Mutating a minibinder against a bacterial DUF6998 domain-containing protein

Target sequence: MKHIEQVPAKIREIYKIVSELEDMFGRHFTPDGHMVGSIGEVLAAYHYNLELLPASAERHDAVTKDGINVQIKATQARTIGLRSKPEHLIVLHLRKDGTNVEVFNGPGKLAWEQAGKLQKNGQRSIGVAKLSQIMEALNDKVKLPRKP

Starting binder: QDIYDDFSEEDKEAFKRFYAMYKKQYKYILRQAKKGNFEKYKEPLKKLSREFVILEDMFINIFGFDEDYDDFLGFDDDDDEFFLDFLLELLNQ

Co-folded model of the target and the binder:
């Protein structure tokens, strides 16, 4: 898809403008909330060749060409929250320069089984460091291919 | 998971105190590494980072992660950024 190829450059442009405004005004302009979620979704769609599902979709954000459903989490924090067990889970750590680090790419059950207790907000939390440890032990065959 | 169900309120408070003390020690070592003493503190930092991952996982399983515990679990913003970058690099080795 022609628009998808522009995503990494566009995200870096966003973070460059954010940095410039923060330098100009001494105020925080760091994306949060829905914007961070959307950034993660388009970065994952780029890196893993995913088709994004409509915003009304439940449980998953995207699907592979082979029909594997994918939940995407983008985070700048030390944990993520899961509301349900995803079929496949992608977790990206977003850096302040608009680049990202692959924290997790694997079967969602592996993260779900090791997440904490159900909390008041309906989510079960798991640490980014814990996800990275689980990811390190995975066979590459269960991971989605990733392009730089 | 099952072992956390046996924790009394006193056990939970003892764990919080231990976690806070461990976090102070880790923060000190992290700051020394950031000041250019990295080679001196590299091995202690690796050890503490691995142990801290275990403690963080225990904390999440015992108390969860909501706004009431968010400040207690994390570090200062600058220290969190360095910790996460270092940890992800360490675990991808």
């Amino acid at each position: 898809m022609k628009h998808i190829e522009q995503v990494p450059a566009k995200i870096r442009e966003i973070y460059k403008i954010v940095s410039e405004l923060e330098d100009m005004f001494g105020r925080h302009f760091t994306p949060d909330g829905h914007m961070v979620g959307s950034i993660g979704e388009v970065l994952a769609a780029y890196h893993y060749n995913l088709e994004l599902l409509p915003a009304s979709a439940e449980r998953h954000d995207a699907v592979t060409k082979d029909g594997i459903n994918v939940q995407i989490k983008a985070t700048q924090a030390r944990t993520i929250g899961l509301r349900s067990k995803p079929e496949h889970l992608i977790v990206l750590h977003l850096r302040k320069d608009g680049t990202n680090v692959e924290v997790f790419n694997g079967p969602g059950k592996l993260a779900w089984e090791q997440a904490g207790k159900l909390q008041k907000n309906g989510q079960r939390s798991i640490g980014v460091a814990k996800l990275s440890q689980i990811m390190e032990a995975l066979n590459d065959k269960v991971k989605l291919p990733r392009k730089p | 998971q099952d072992i956390y169900d046996d924790f009394s309120e006193e056990d939970k408070e003892a764990f919080k105190r231990f976690y806070a003390m461990y976090k102070k020690q880790y923060k000190y070592i992290l700051r020394q590494a950031k000041k250019g003493n990295f080679e001196k503190y590299k091995e202690p930092l690796k050890k503490l980072s691995r142990e801290f991952v275990i403690l963080e996982d225990m904390f999440i399983n015992i108390f969860g992660f909501d706004e009431d515990y968010d400040d207690f679990l994390g570090f200062d913003d600058d220290d969190d950024e360095f910790f996460l970058d270092f940890l992800l690099e360490l675990l991808n080795q």

All structures and effects on binding described here are computed predictions, not measurements.

1. The first candidate, p.Gln1Ile + p.Asp85Thr, is predicted to bind about as well as the starting binder, which remains the template, the best design so far. Binder Gln1 only grazes target Ala115, Gly116 and Lys117, and Ile1 makes no lasting contact. In helix 4, Asp85 and Thr85 both merely brush target Arg95, so little appears to be at stake.

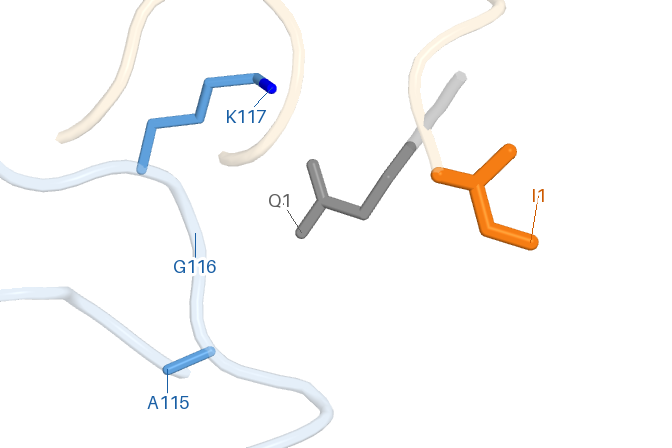
Position 1 in p.Gln1Ile near target Ala115, Gly116 and Lys117, with the old side chain gray, the new one orange and target residues blue. Here and below, any dashes link polar atoms that lie close in one sampled model; only those that persist from model to model count as bonds in the text.

2. With p.Phe52Pro + p.Phe83Trp, the binder is predicted to bind worse. In the template, Phe83 of helix 4 rests against target Arg78 and Phe52 of helix 2 skims it. The candidate cannot be placed reliably. Proline may disrupt the helix, or tryptophan may be too bulky.

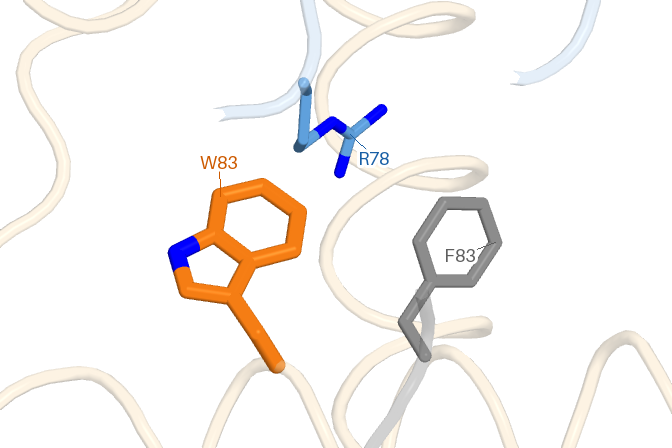
The p.Phe83Trp mutation beside target Arg78, with the candidate overlaid on the template's pose.

3. The pair p.Asp57His + p.Glu81Ala is expected to leave affinity essentially unchanged and is not kept. Binder His57, in helix 2, preserves the aspartate's contact with target Lys130 and adds a hydrogen bond to Gln114. In helix 4, Ala81 gives up the glutamate's salt bridge to target Lys96. Gains and losses may cancel.

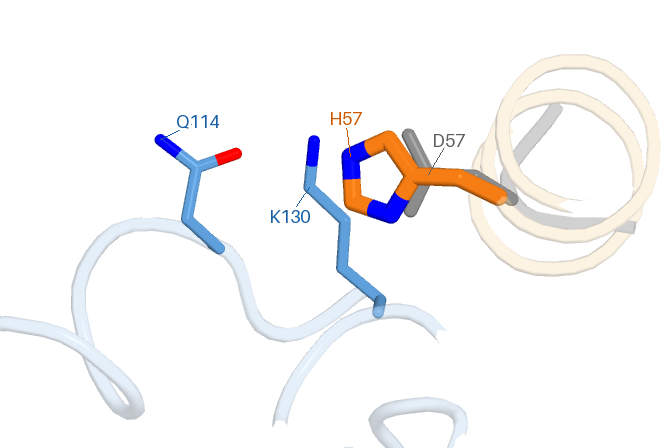
The p.Asp57His mutation with target Gln114 and Lys130.

4. The single mutation p.Asn61Gln is predicted to stabilize the complex, making this the new template. Binder Asn61, in helix 2, hardly reaches the target's Ala115–Lys117 loop. Glutamine carries the same amide one carbon farther out and hydrogen bonds to the backbone of target Gln114, while binder Ile62 gains a backbone bond to Lys117. The added reach apparently outweighs lost salt bridges from binder Asp5 and Asp80.

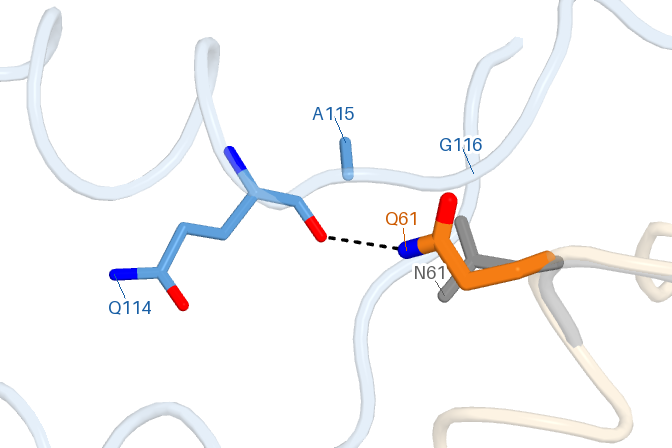
The p.Asn61Gln mutation with target Gln114, Ala115 and Gly116.

5. Next, p.Gln61Arg + p.Ile62Val is expected to reduce affinity, and the template stands. Binder Arg61 still bonds to the backbone of target Gln114, but Val62 lacks the backbone bond that Ile62 makes with target Lys117. That loss could be responsible, as could a new positive charge near the lysine.

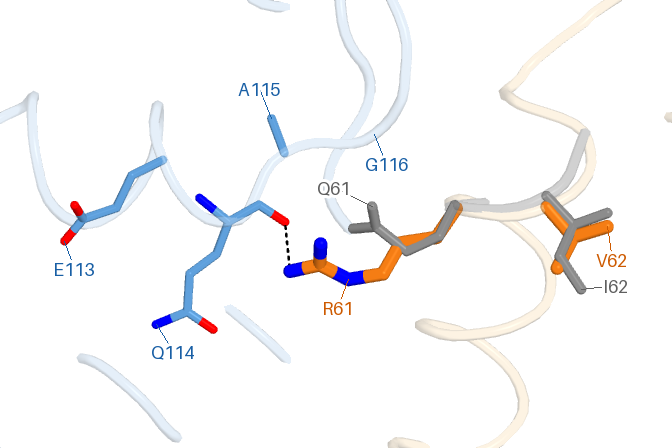
The p.Gln61Arg + p.Ile62Val mutations with target Glu113, Gln114, Ala115 and Gly116.

6. The triple mutation p.Arg50Tyr + p.Ile60Leu + p.Asp85Glu is predicted to bind far better and becomes the template. In helix 2, Ile60 contacts target Ser125, whereas Leu60 also reaches Ile126 and pairs its backbone with that of Lys117. Binder Glu85 keeps the hydrogen bond to target His93 and salt bridge to Arg95 that Asp85 has by now, and lies closer against Arg95. Tyr50 grazes target Gln133, where Arg50 has no steady partner. Binder Gln61 also gains a bond to the Ala115 backbone. No single mutation can take the credit.

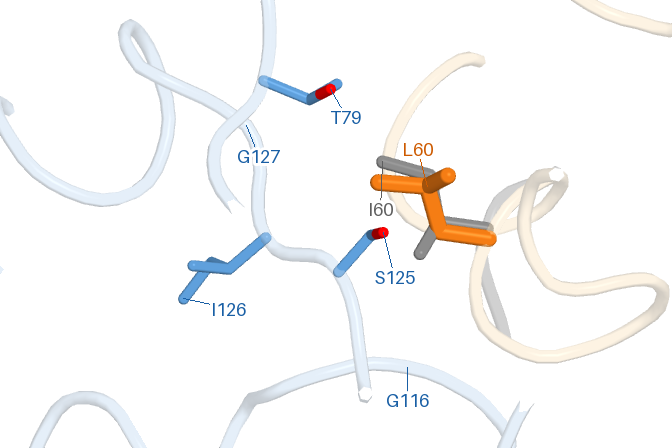
The p.Ile60Leu mutation with target Thr79, Gly116, Ser125, Ile126 and Gly127.

7. Introducing p.Phe75Leu + p.Leu87His is expected to enhance affinity, and both are carried forward. Binder loop position 75 only brushes target Arg78 either way. In helix 4, His87 retains the leucine's contact with target Ala129 and adds packing and a hydrogen bond to Gln133. A polar ring plausibly suits this partly polar helix surface, although the mutation is not tested alone.

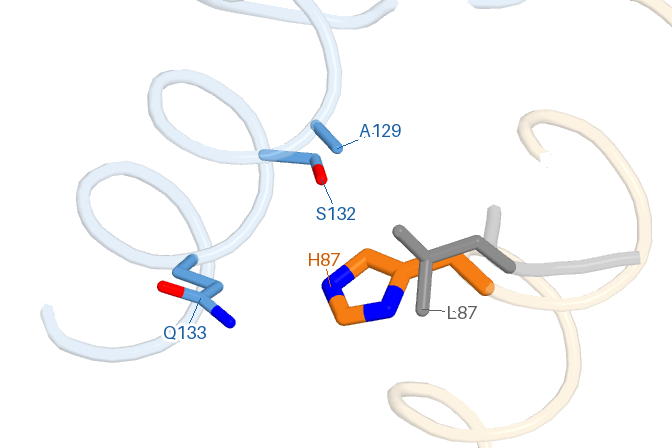
The p.Leu87His mutation with target Ala129, Ser132 and Gln133.

8. On its own, p.Glu56Trp is predicted to destabilize the complex greatly. Binder Glu56, in helix 2, forms a salt bridge with target Arg78, and with tryptophan there no dependable binding arrangement emerges. Lost charge pairing, added bulk or both are likely causes.

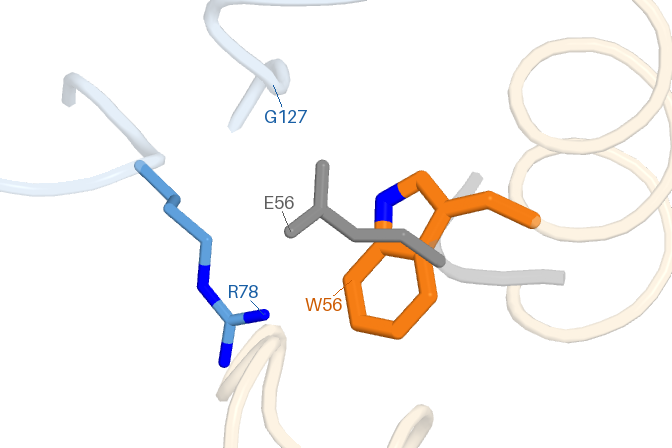
The p.Glu56Trp mutation with target Arg78 and Gly127.

9. The candidate p.Glu56His + p.Leu60Met is predicted to bind much worse. It replaces both the binder's salt-bridging glutamate at target Arg78 and its leucine against Ser125 and Ile126, and its placement is uncertain. A second setback without Glu56 suggests that the acid matters, though methionine may contribute.

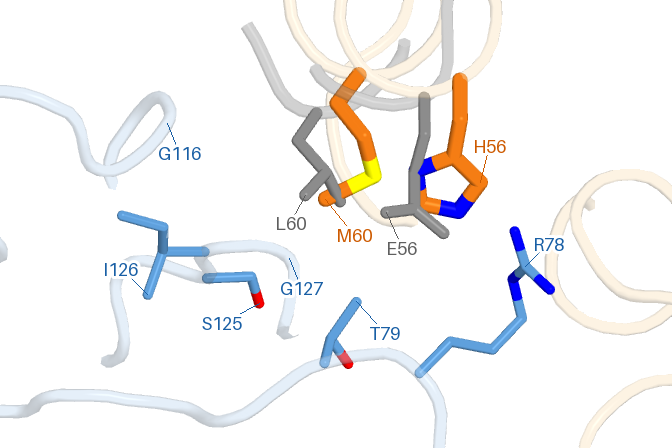
The p.Glu56His + p.Leu60Met mutations with target Arg78, Thr79, Gly116, Ser125, Ile126 and Gly127.

10. Affinity is expected to fall with p.Gly74Ala. Both residues in this binder loop only skim target Arg78. Elsewhere, binder Leu73 gains a backbone bond to Arg78, and Leu84 shifts from target His93 to Arg78. These contacts offer no clear explanation, but the loop may need glycine's backbone freedom.

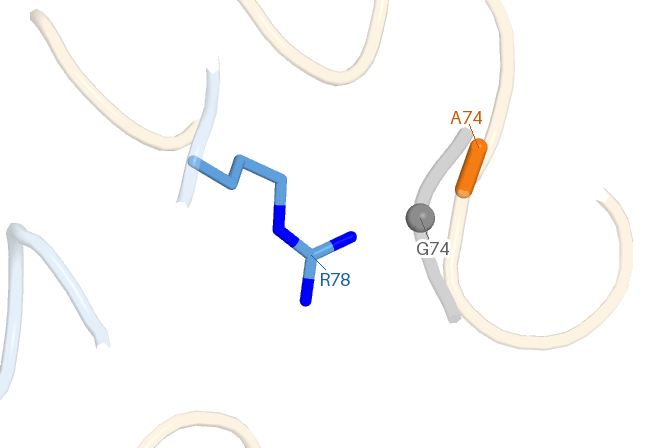
The p.Gly74Ala mutation beside target Arg78.

11. Restoring two starting residues, p.Gln61Asn + p.Glu85Asp, is predicted to destabilize the complex. Binder Asp85 maintains the salt bridge to target Arg95, but Asn61 loses the hydrogen bonds to the backbone of Gln114 and Ala115. Together with candidate 4, this points to the importance of glutamine's length.

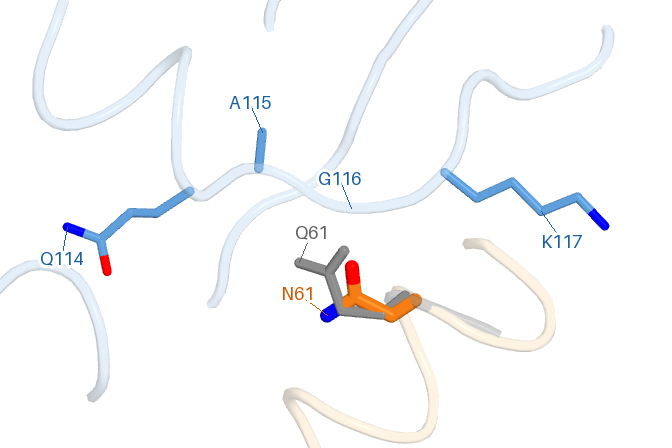
The p.Gln61Asn mutation with target Gln114, Ala115, Gly116 and Lys117.

12. The combination p.Leu75Phe + p.Asp78Phe is expected to reduce affinity sharply. Neither new phenylalanine holds a contact with the target. Binder Asp78, in helix 4, loses its salt bridge to target Lys96, although binder Glu81 takes over that pairing and leaves His93. Exposed hydrophobic rings may be unfavorable, but the contacts do not account well for so large a drop.

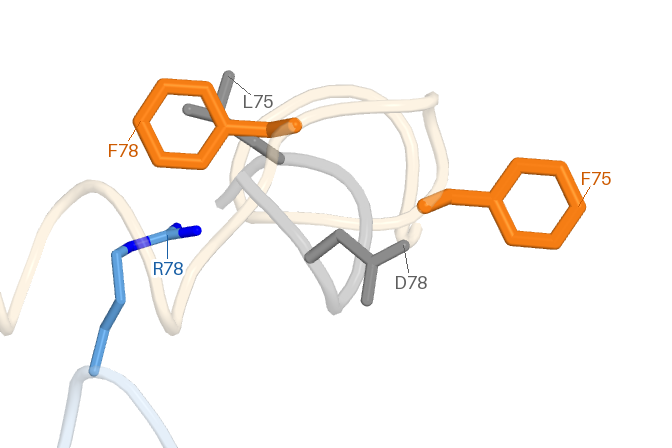
The p.Leu75Phe + p.Asp78Phe mutations near target Arg78, with the template overlaid on the new pose.

13. A binder carrying p.Gln1Arg + p.Asp57Val is predicted to bind far worse. Arg1 loses the glutamine's faint contact with target Gly116 and Lys117, while Val57 still lies against target Lys130. However, binder Gln61 no longer bonds to the target backbone. Valine branches close to the backbone and favors helices poorly, so it may disturb helix 2, though Arg1 cannot be excluded.

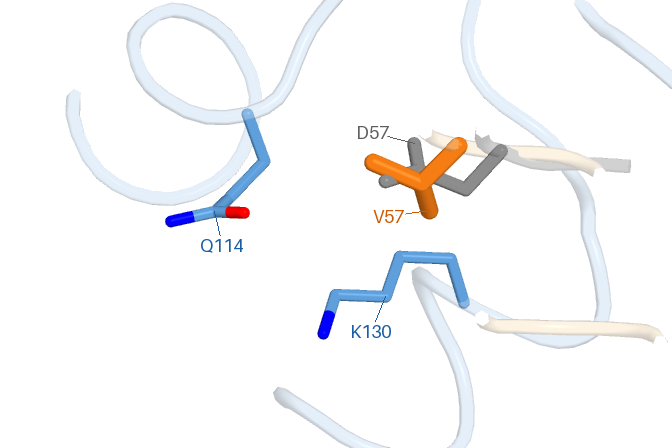
The p.Asp57Val mutation with target Gln114 and Lys130.

14. For p.Leu60Phe + p.Gly74Asp, the complex is predicted to be strongly destabilized. Binder Phe60 keeps the backbone bond to target Lys117 and the contact with Ile126, but trades Ser125 for Thr79. Asp74, like glycine, scarcely meets target Arg78. The ring may fit poorly, and candidate 10 already suggests a cost to replacing Gly74.

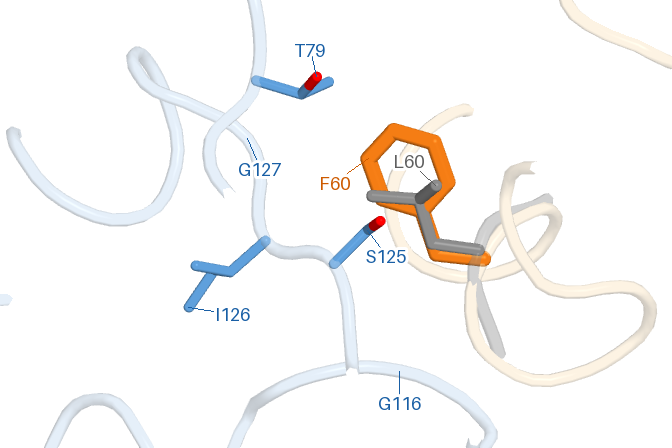
The p.Leu60Phe mutation with target Thr79, Gly116, Ser125, Ile126 and Gly127.

15. Pairing p.Leu60Phe + p.Phe65Trp is expected to reduce affinity greatly. Binder Phe60 keeps leucine's contacts and adds target Thr79. In the following loop, Trp65 retains a backbone bond to target Gln119 and also leans against it. More contact need not mean a better fit. Phe60 is the common suspect in this candidate and the previous one, but is never isolated.

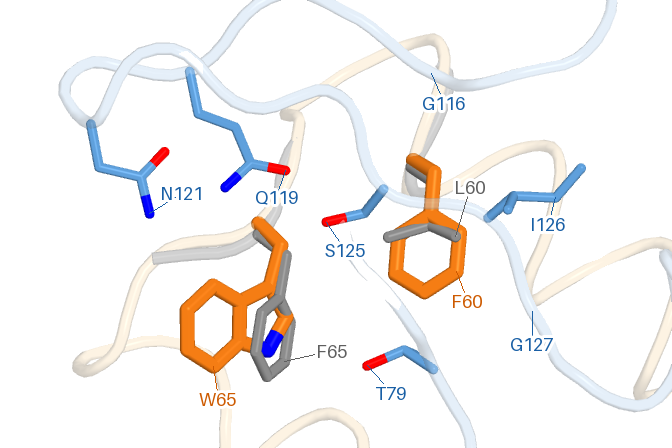
The p.Leu60Phe + p.Phe65Trp mutations with target Thr79, Gly116, Gln119, Asn121, Ser125, Ile126 and Gly127.

16. In helix 4, p.Leu88Phe + p.Leu91Met is predicted to stabilize the complex and gives a new template. Binder Leu88 contacts only target Val101, whereas Phe88 spreads across His93, Val101, Val103, Val128 and Ser132. This largely hydrophobic patch appears to have room for a ring. Met91 keeps the leucine's contact with target Gln133 and exchanges Ser132 for Glu136. Either mutation may contribute.

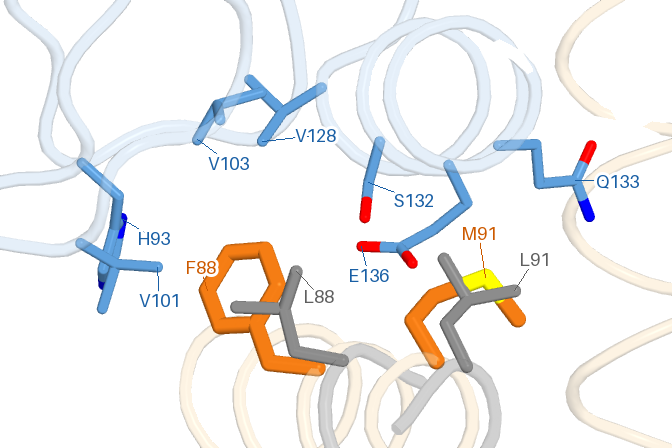
The p.Leu88Phe + p.Leu91Met mutations with target His93, Val101, Val103, Val128, Ser132, Gln133 and Glu136.

17. With p.Asp57Ser + p.Asp77Glu, predicted affinity is about the same, and the template is retained. Binder Ser57 has less contact with target Lys130 than aspartate does. In helix 4, Glu77 brushes target His28 and Lys96, where Asp77 has no steady partner. Binder Asp78 loses its salt bridge to Lys96, suggesting that this pairing is dispensable.

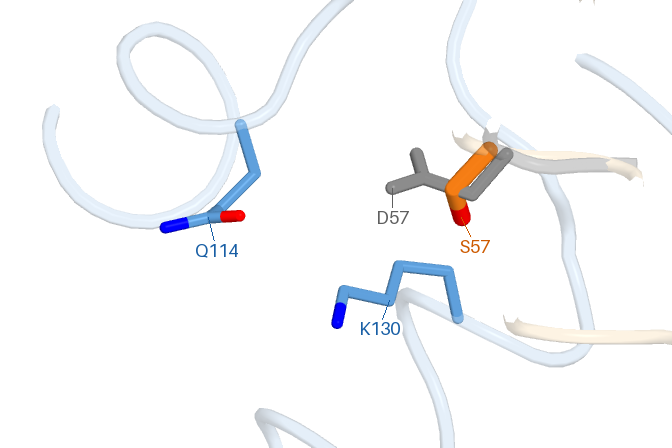
The p.Asp57Ser mutation with target Gln114 and Lys130.

The best design is candidate 16, which has a confidently modelled interface and is predicted to bind far better than the start. It carries p.Arg50Tyr + p.Ile60Leu + p.Asn61Gln + p.Phe75Leu + p.Asp85Glu + p.Leu87His + p.Leu88Phe + p.Leu91Met.

Final binder: QDIYDDFSEEDKEAFKRFYAMYKKQYKYILRQAKKGNFEKYKEPLKKLSYEFVILEDMFLQIFGFDEDYDDFLGLDDDDDEFFLEFHFELMNQ

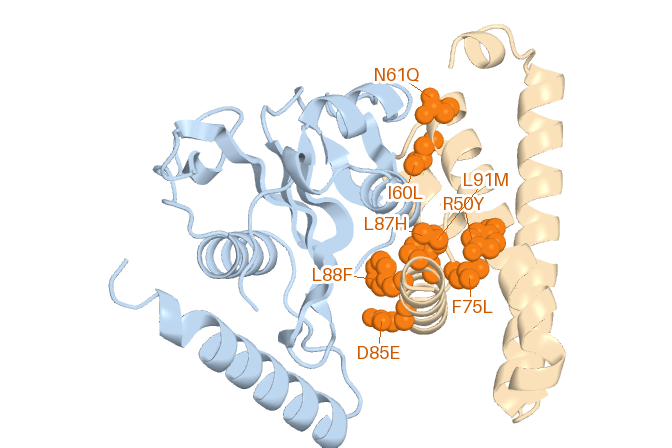
The final complex, with the target pale blue, the binder pale orange and side chains that differ from the start shown as orange spheres.

For this target, the predictions favor an interface carried by binder helices 2 and 4. In helix 2, they favor an acid at 56 for target Arg78, leucine at 60 against Ser125 and Ile126, and a glutamine at 61 long enough to reach the Gln114–Ala115 backbone. In helix 4, the favored design has Asp80 and Phe83 against target Arg78, an acid at 85 for Arg95, histidine at 87 by Ala129 and Gln133, phenylalanine at 88 on the valine-rich patch, and methionine at 91 by Gln133 and Glu136. Position 57 appears to tolerate several polar residues.

The predictions argue against replacing binder Glu56 or Gly74, or shortening Gln61. Less certainly, because these mutations come in pairs, they disfavor proline at 52, valine at 57, and phenylalanine at 60 or 78. Extra bulk seems to help where a hydrophobic patch on the target has room to receive it.